User: The target is a heat-shock protein from an unclassified Sulfurovum, possibly a single domain of it: MLTFEEEIHKALEVLNLPPLITKADIKRQYHHEAKKHHPDIGGDALKMEEISRAYKLLMSYIDNFRYTFNHEEINRVFPELGHNDKFKL

The starting design is a 92-residue minibinder: SSLANQFTYAFFDFLDAVEAGDERGARRYLNRMLALLRRVGLEEPARQIRRAALEVIREPGSERLADALQDLAQDDYNGPPIADQIERAASQ

Predicted structure:
Amino acid sequence: MLTFEEEIHKALEVLNLPPLITKADIKRQYHHEAKKHHPDIGGDALKMEEISRAYKLLMSYIDNFRYTFNHEEINRVFPELGHNDKFKL
Amino acid sequence: SSLANQFTYAFFDFLDAVEAGDERGARRYLNRMLALLRRVGLEEPARQIRRAALEVIREPGSERLADALQDLAQDDYNGPPIADQIERAASQ
Repeated sequence: MLTFEEEIHKALEVLNLPPLITKADIKRQYHHEAKKHHPDIGGDALKMEEISRAYKLLMSYIDNFRYTFNHEEINRVFPELGHNDKFKL
Repeated sequence: SSLANQFTYAFFDFLDAVEAGDERGARRYLNRMLALLRRVGLEEPARQIRRAALEVIREPGSERLADALQDLAQDDYNGPPIADQIERAASQ
């Protein structure tokens, strides 16, 4: 039985993703991994289901993530850019 | 493979066809996605997918439109992801 943290780390491994990523990175890697397991090239349907579960878990984590927009968090994450103009989200 | 997997493969084949400039192929994979959705009674998702996919075909370089389509197809934007909806509908 895996903890939630272990499940997240496993999902990153399944999708061959590093821990510091964007939502776009997850989408691109899901597409990339799905192509590797396409049935037209003899792909494994069970592996495809594993990839899809990993994607769903990571997206669920992102969708439930709570952002803090205070001075401390902004400066911790963007110490050189506390003036805000270099990272237009 | 399951109907949910078949939908997911058709979706990624659609994106690949668009990126390759293969509009005929993209429309073929779109029709496959729509047939799967209609087969299991998911008429409103089929309309949404069709509208968003046609926008992607009209502007194939747009990452924003491709991302919006992928969110519609594979995220729980307005409820369970479409793949989950397909699995649910197919098992009844």

Where do they meet?

Model: On a mostly helical patch of the target. Binder helix 1 lies against target Y30, H31, A34, K35, H37, H38, P39 and M48. Helix 4 reaches target K23, K27, Y30 and Y55, and helix 5 meets target K56. All structures and binding effects here are computed, not measured.

User: Would the binder change Y9->F likely compromise its hold on the target?

Model: Unlikely; the hold is predicted to tighten, making this the current lead. On helix 1, Y9 hydrogen-bonds to the backbone of target H37. F9 gives up that bond but still rests against target H37, H38, P39 and M48. The hydroxyl may cost more to bury than its bond repays.

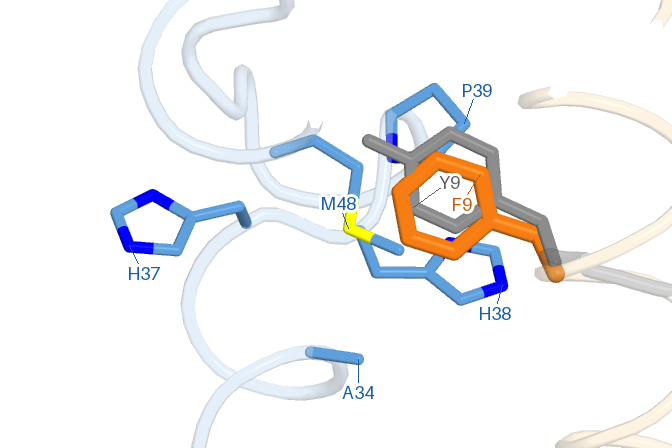
Y9->F beside target H37, H38, P39 and M48, with the old side chain gray, the new one orange and target residues blue. Only one of the repeated predictions is pictured each time, with dashes for its possible hydrogen bonds; only those that persist from model to model count as bonds in the text.

User: Claim: the F9->I variant and the current lead bind about equally. True or false?

Model: False; the variant is predicted to bind worse, so F9 stays. I9 keeps target H38, P39 and M48 but loses H37, suggesting that a short, branched side chain cannot span the surface a flat ring covers.

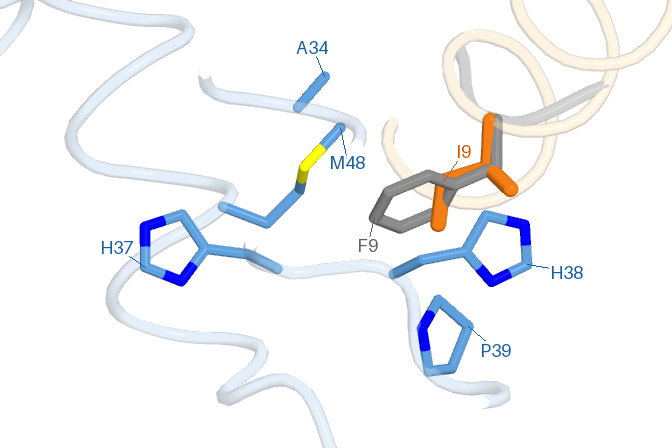
F9->I beside target H37, H38, P39 and M48.

User: Any binding penalty from L15->Y + Q70->M?

Model: Yes, a large predicted penalty, and both are dropped. Position 15 on helix 1 only grazes target H31 either way, and position 70 on helix 4 stays against target K27. Binder D75 even gains a salt bridge to target K27 and a hydrogen bond to target Y55. The contacts do not explain the loss.

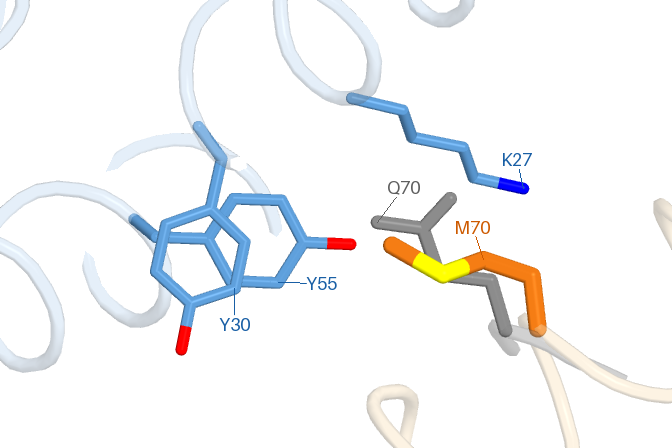
Q70->M beside target K27, Y30 and Y55.

User: Would S1->H + N5->R + F9->W + D75->Y likely weaken the hold?

Model: Yes, severely in the prediction, so none is kept. In the current lead, S1 brushes target E49, N5 and F9 touch target M48, and loop residue D75 pairs with target K23. The variant cannot be placed reliably, so its contacts are unknown and no single change can be blamed.

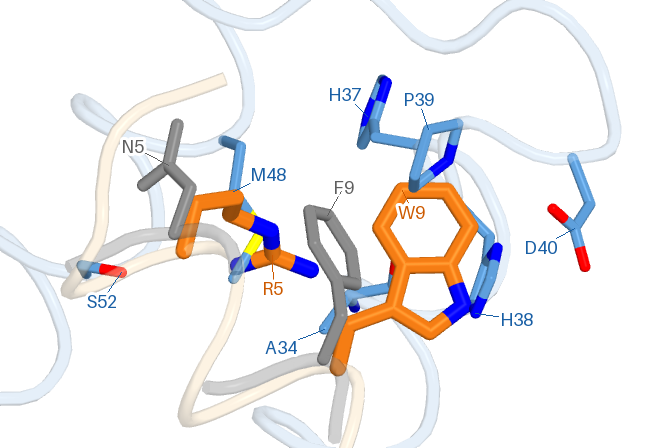
F9->W + N5->R laid onto the earlier design's pose, near target H37, H38, P39 and M48.

User: True or false: S1->Q + Q70->W leaves binding about the same?

Model: False; predicted binding improves, and this becomes the current lead. At the binder's tip, Q1 now reaches target P39 and A45. W70 keeps the contact with target K27, adds Y30 and Y55, and hydrogen-bonds to Y55. Binder F9 also picks up target A34, while Q74 trades packing against target Y30 for a hydrogen bond. A broad ring with an NH donor plausibly suits these tyrosines, though the round does not separate the two changes.

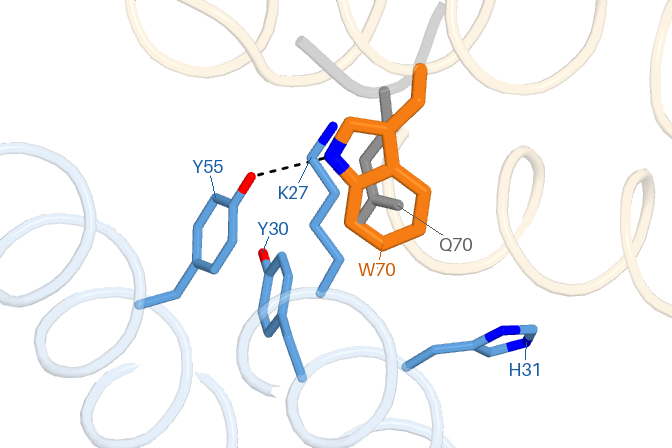
Q70->W beside target K27, Y30, H31 and Y55.

User: Any penalty from N5->M + Y77->H?

Model: None predicted, and no bonus either, so the current lead stands. M5 touches target M48 as N5 does, while binder T8 loses that contact. Loop residue Y77 has no steady partner, and H77 only skims target K23.

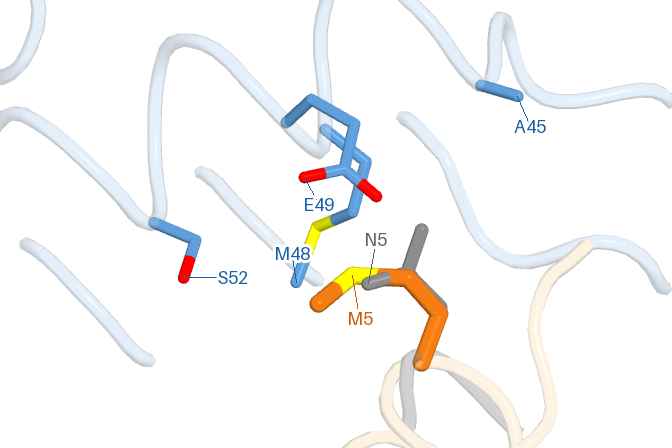
N5->M beside target A45, M48, E49 and S52.

User: Would F12->W likely compromise the hold?

Model: Yes, the modelled hold is far weaker, and F12 stays. On helix 1, F12 sits against target Y30, H31 and A34. W12 keeps these and adds target M48, but binder T8 loses M48 and binder F9 loses target A34. The larger ring may crowd its neighbours out of place.

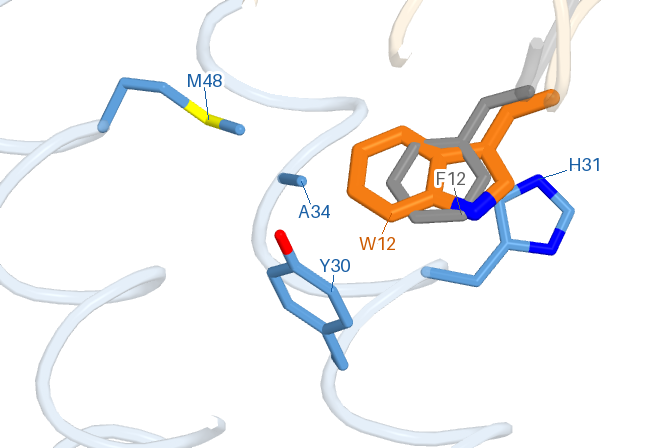
F12->W beside target Y30, H31, A34 and M48.

User: Claim: T8->I + D13->N binds about as well as the current lead. True or false?

Model: False; it is predicted to bind worse, and neither helix 1 change is kept. I8 still touches target M48. N13 retains the hydrogen bond to target H38 but no longer packs against it. Binder F9 also loses target A34, and binder Q74 its bond to target Y30. The histidine may prefer an acidic partner, but either change could be responsible.

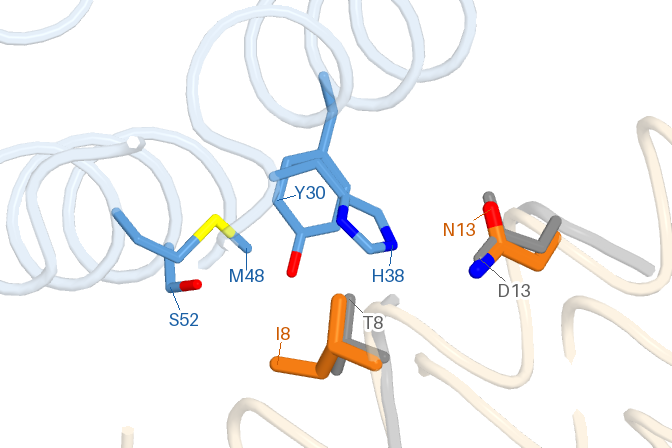
T8->I + D13->N beside target Y30, H38 and M48.

User: Any binding penalty from N5->Q + E19->K + Q74->M + Y77->D?

Model: None; it's a predicted bonus, and all four enter the current lead. Q5 keeps target M48, and its extra length apparently lets it touch target A45 and hydrogen-bond to that backbone. On helix 4, M74 replaces a hydrogen bond to target Y30 with nonpolar packing. Position 19 still has no steady contact, and D77 sits near the like charge of target D63. Q5 and M74 look the likeliest contributors, though neither is isolated.

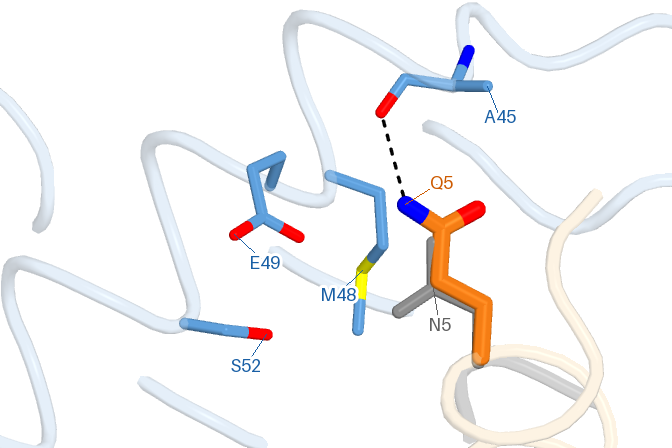
N5->Q beside target A45, M48, E49 and S52.

User: Would T8->Q + D13->E + D71->E + E87->R likely loosen the hold?

Model: Yes, by a large predicted margin, so all are dropped. Q8 trades target M48 for a hydrogen bond to target Y30, and E13 leaves target H38 for a salt bridge with target K35. On helix 4, E71 loses the salt bridge to target K27. On helix 5, position 87 swaps one like-charged target neighbour, E49, for another, K56. Binder Q5 also loses target A45. New contacts, including binder D67 with target K27, apparently fail to compensate; the longer acids may overshoot their original partners.

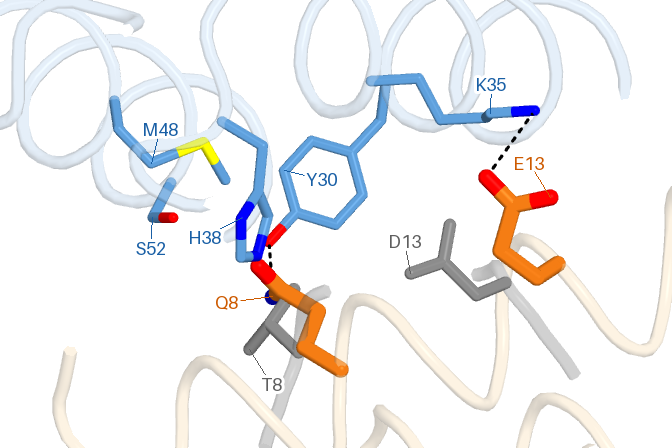
T8->Q + D13->E beside target Y30, K35, H38 and M48.

User: True or false: N31->D + Q48->E and the current lead bind about equally?

Model: True, as predicted binding goes, and neither is adopted. These binder positions, on helices 2 and 3, have no steady target contact before or after.

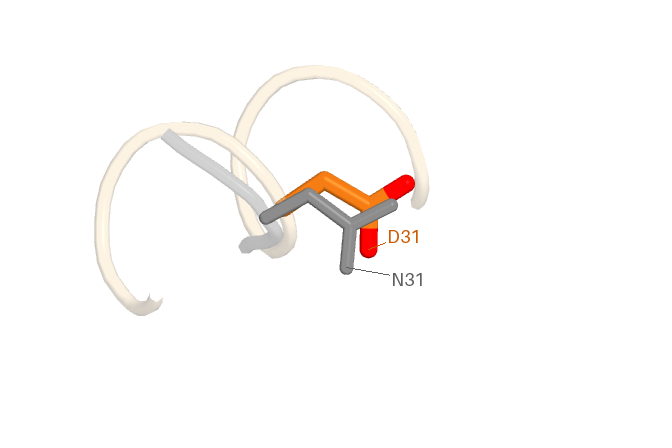
Binder N31->D, with no target residue close enough to draw.

User: Any penalty from R27->L?

Model: None expected, and no bonus, so binder R27 stays. Neither the charged nor the nonpolar side chain engages the target steadily from this helix 2 position.

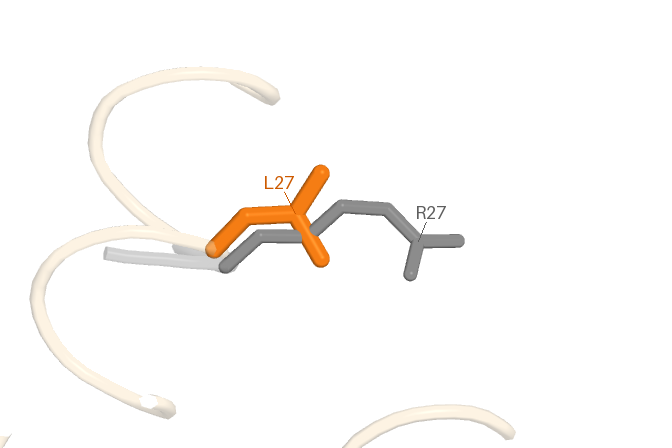
Binder R27->L, with no target residue close enough to draw.

User: Would E87->R alone likely compromise the hold?

Model: Unlikely; the predicted hold stays about the same, and E87 remains. E87 lies near target E49 and R87 near target K56, so one repulsion may simply replace another. This suggests that the earlier large loss involves the changes at binder positions 8, 13 or 71.

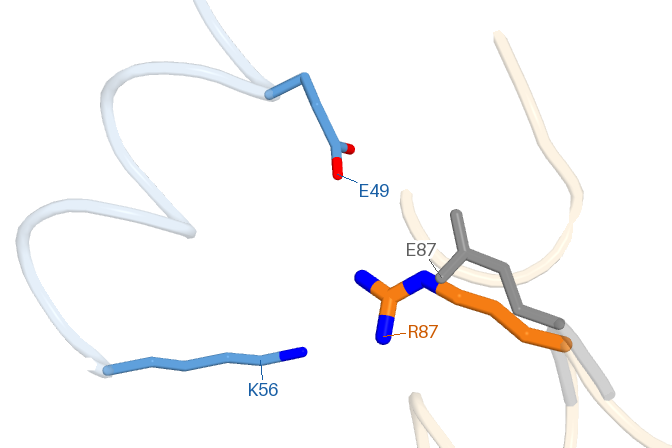
E87->R beside target E49 and K56.

User: Claim: L37->I + E87->R roughly matches the current lead. True or false?

Model: True; computed binding is about equal, and neither is kept. Binder position 37 on helix 2 has no steady target partner either way. R87 again neighbours target K56, and binder D76 moves clear of target D63 without evident benefit.

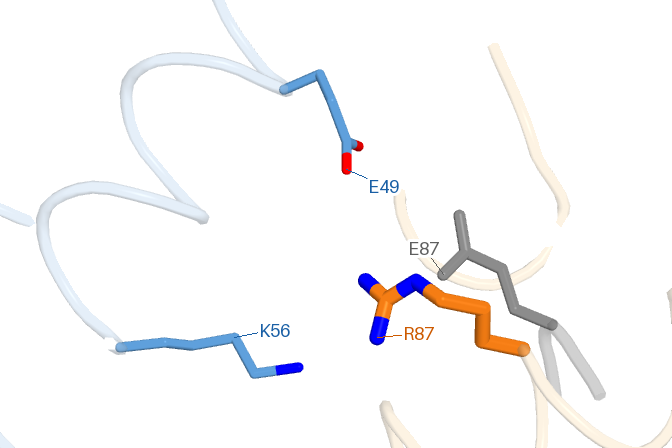
E87->R near target E49 and K56.

User: Any binding penalty from N31->D by itself?

Model: None predicted, and no gain, so binder N31 stays. The added charge on helix 2 finds no lasting partner on the target.

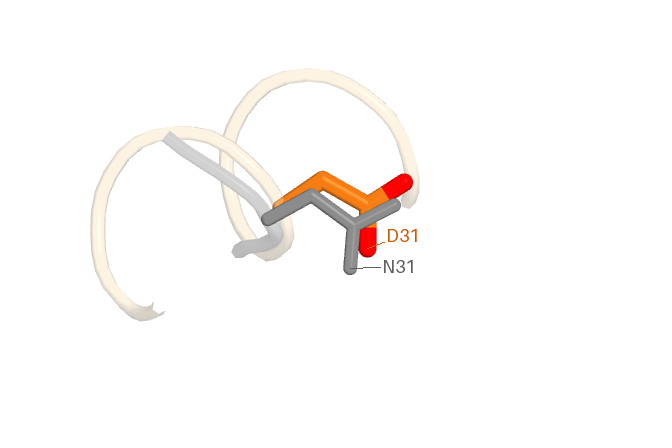
Binder N31->D, with no target residue within drawing range.

User: Would E59->D likely weaken the hold?

Model: Unlikely; the modelled hold is about the same, and E59 is retained. This loop position makes no steady target contact with either acid.

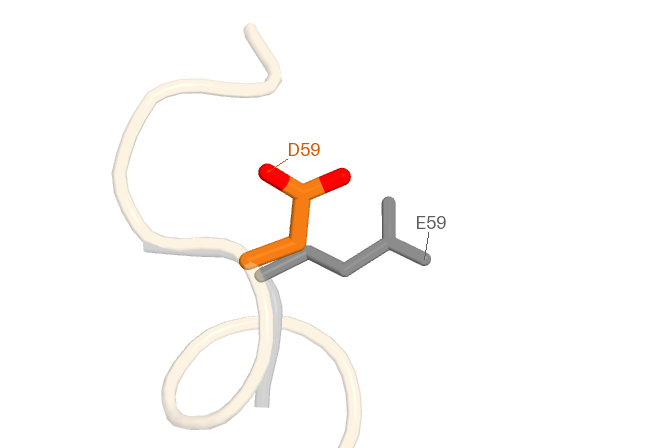
E59->D, with no target residue close enough to draw.

User: True or false: E87->R + S91->N binds about like the current lead?

Model: True, according to the prediction, so nothing is carried forward. Position 87 again exchanges target E49 for K56, while position 91, also on helix 5, gains no steady contact.

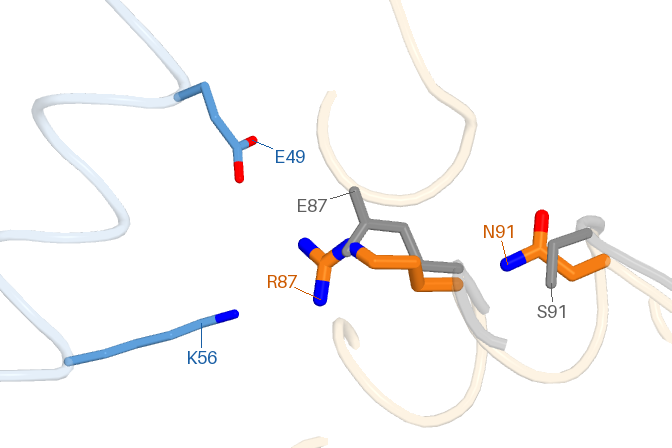
E87->R + S91->N, with target E49 and K56.

User: Any penalty from E59->D + E87->R?

Model: Neither a penalty nor a bonus is predicted, and the current lead stands. D59 lacks a steady partner and R87 sits by target K56, as when each is tried alone.

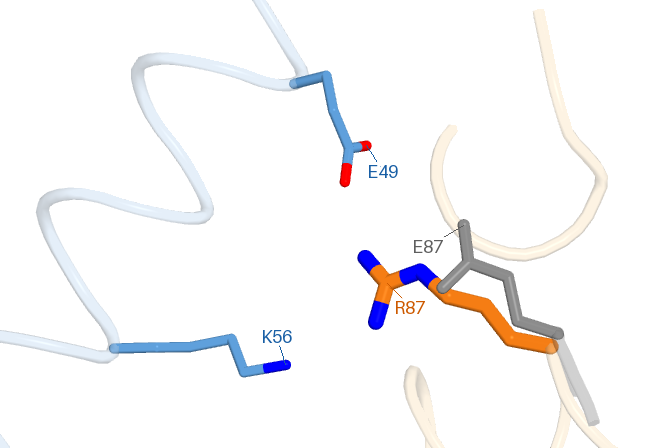
E87->R alongside target E49 and K56.

User: Which design comes out best overall?

Model: The one carrying S1->Q + N5->Q + Y9->F + E19->K + Q70->W + Q74->M + Y77->D. It is predicted to bind far better than the start, with a confidently modelled interface. Its sequence is: QSLAQQFTFAFFDFLDAVKAGDERGARRYLNRMLALLRRVGLEEPARQIRRAALEVIREPGSERLADALWDLAMDDDNGPPIADQIERAASQ

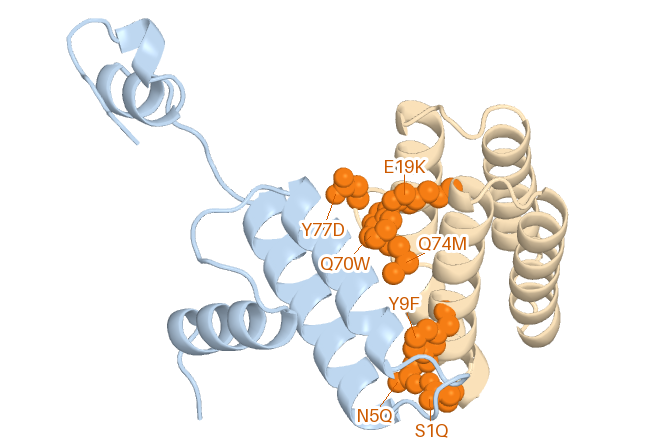
The whole final complex, with the target pale blue, the binder pale orange and side chains that differ from the start as orange spheres.

User: What does this target want from a binder?

Model: On binder helix 1, the predictions favor phenylalanine at 9, against target A34, H37, H38, P39 and M48, and at 12, against target Y30, H31 and A34. Single changes support both choices.

With less certainty, because they arrive in combinations, they favor W70 against target K27, Y30, H31 and Y55, M74 on target Y30, and glutamines at 1 and 5 reaching target P39 and A45. They also favor keeping the small T8 on target M48 and the short acids D13 and D71 at target H38 and K27. Binder D16 and D84 form salt bridges with target K35 and K56, but are never varied.

The predictions argue against isoleucine or tyrosine at 9, tryptophan at 12, the pair L15->Y + Q70->M, and the combinations tried that include F9->W or disturb T8 and D13. Changes away from the interface and charge reversal at 87 offer no predicted gain by themselves.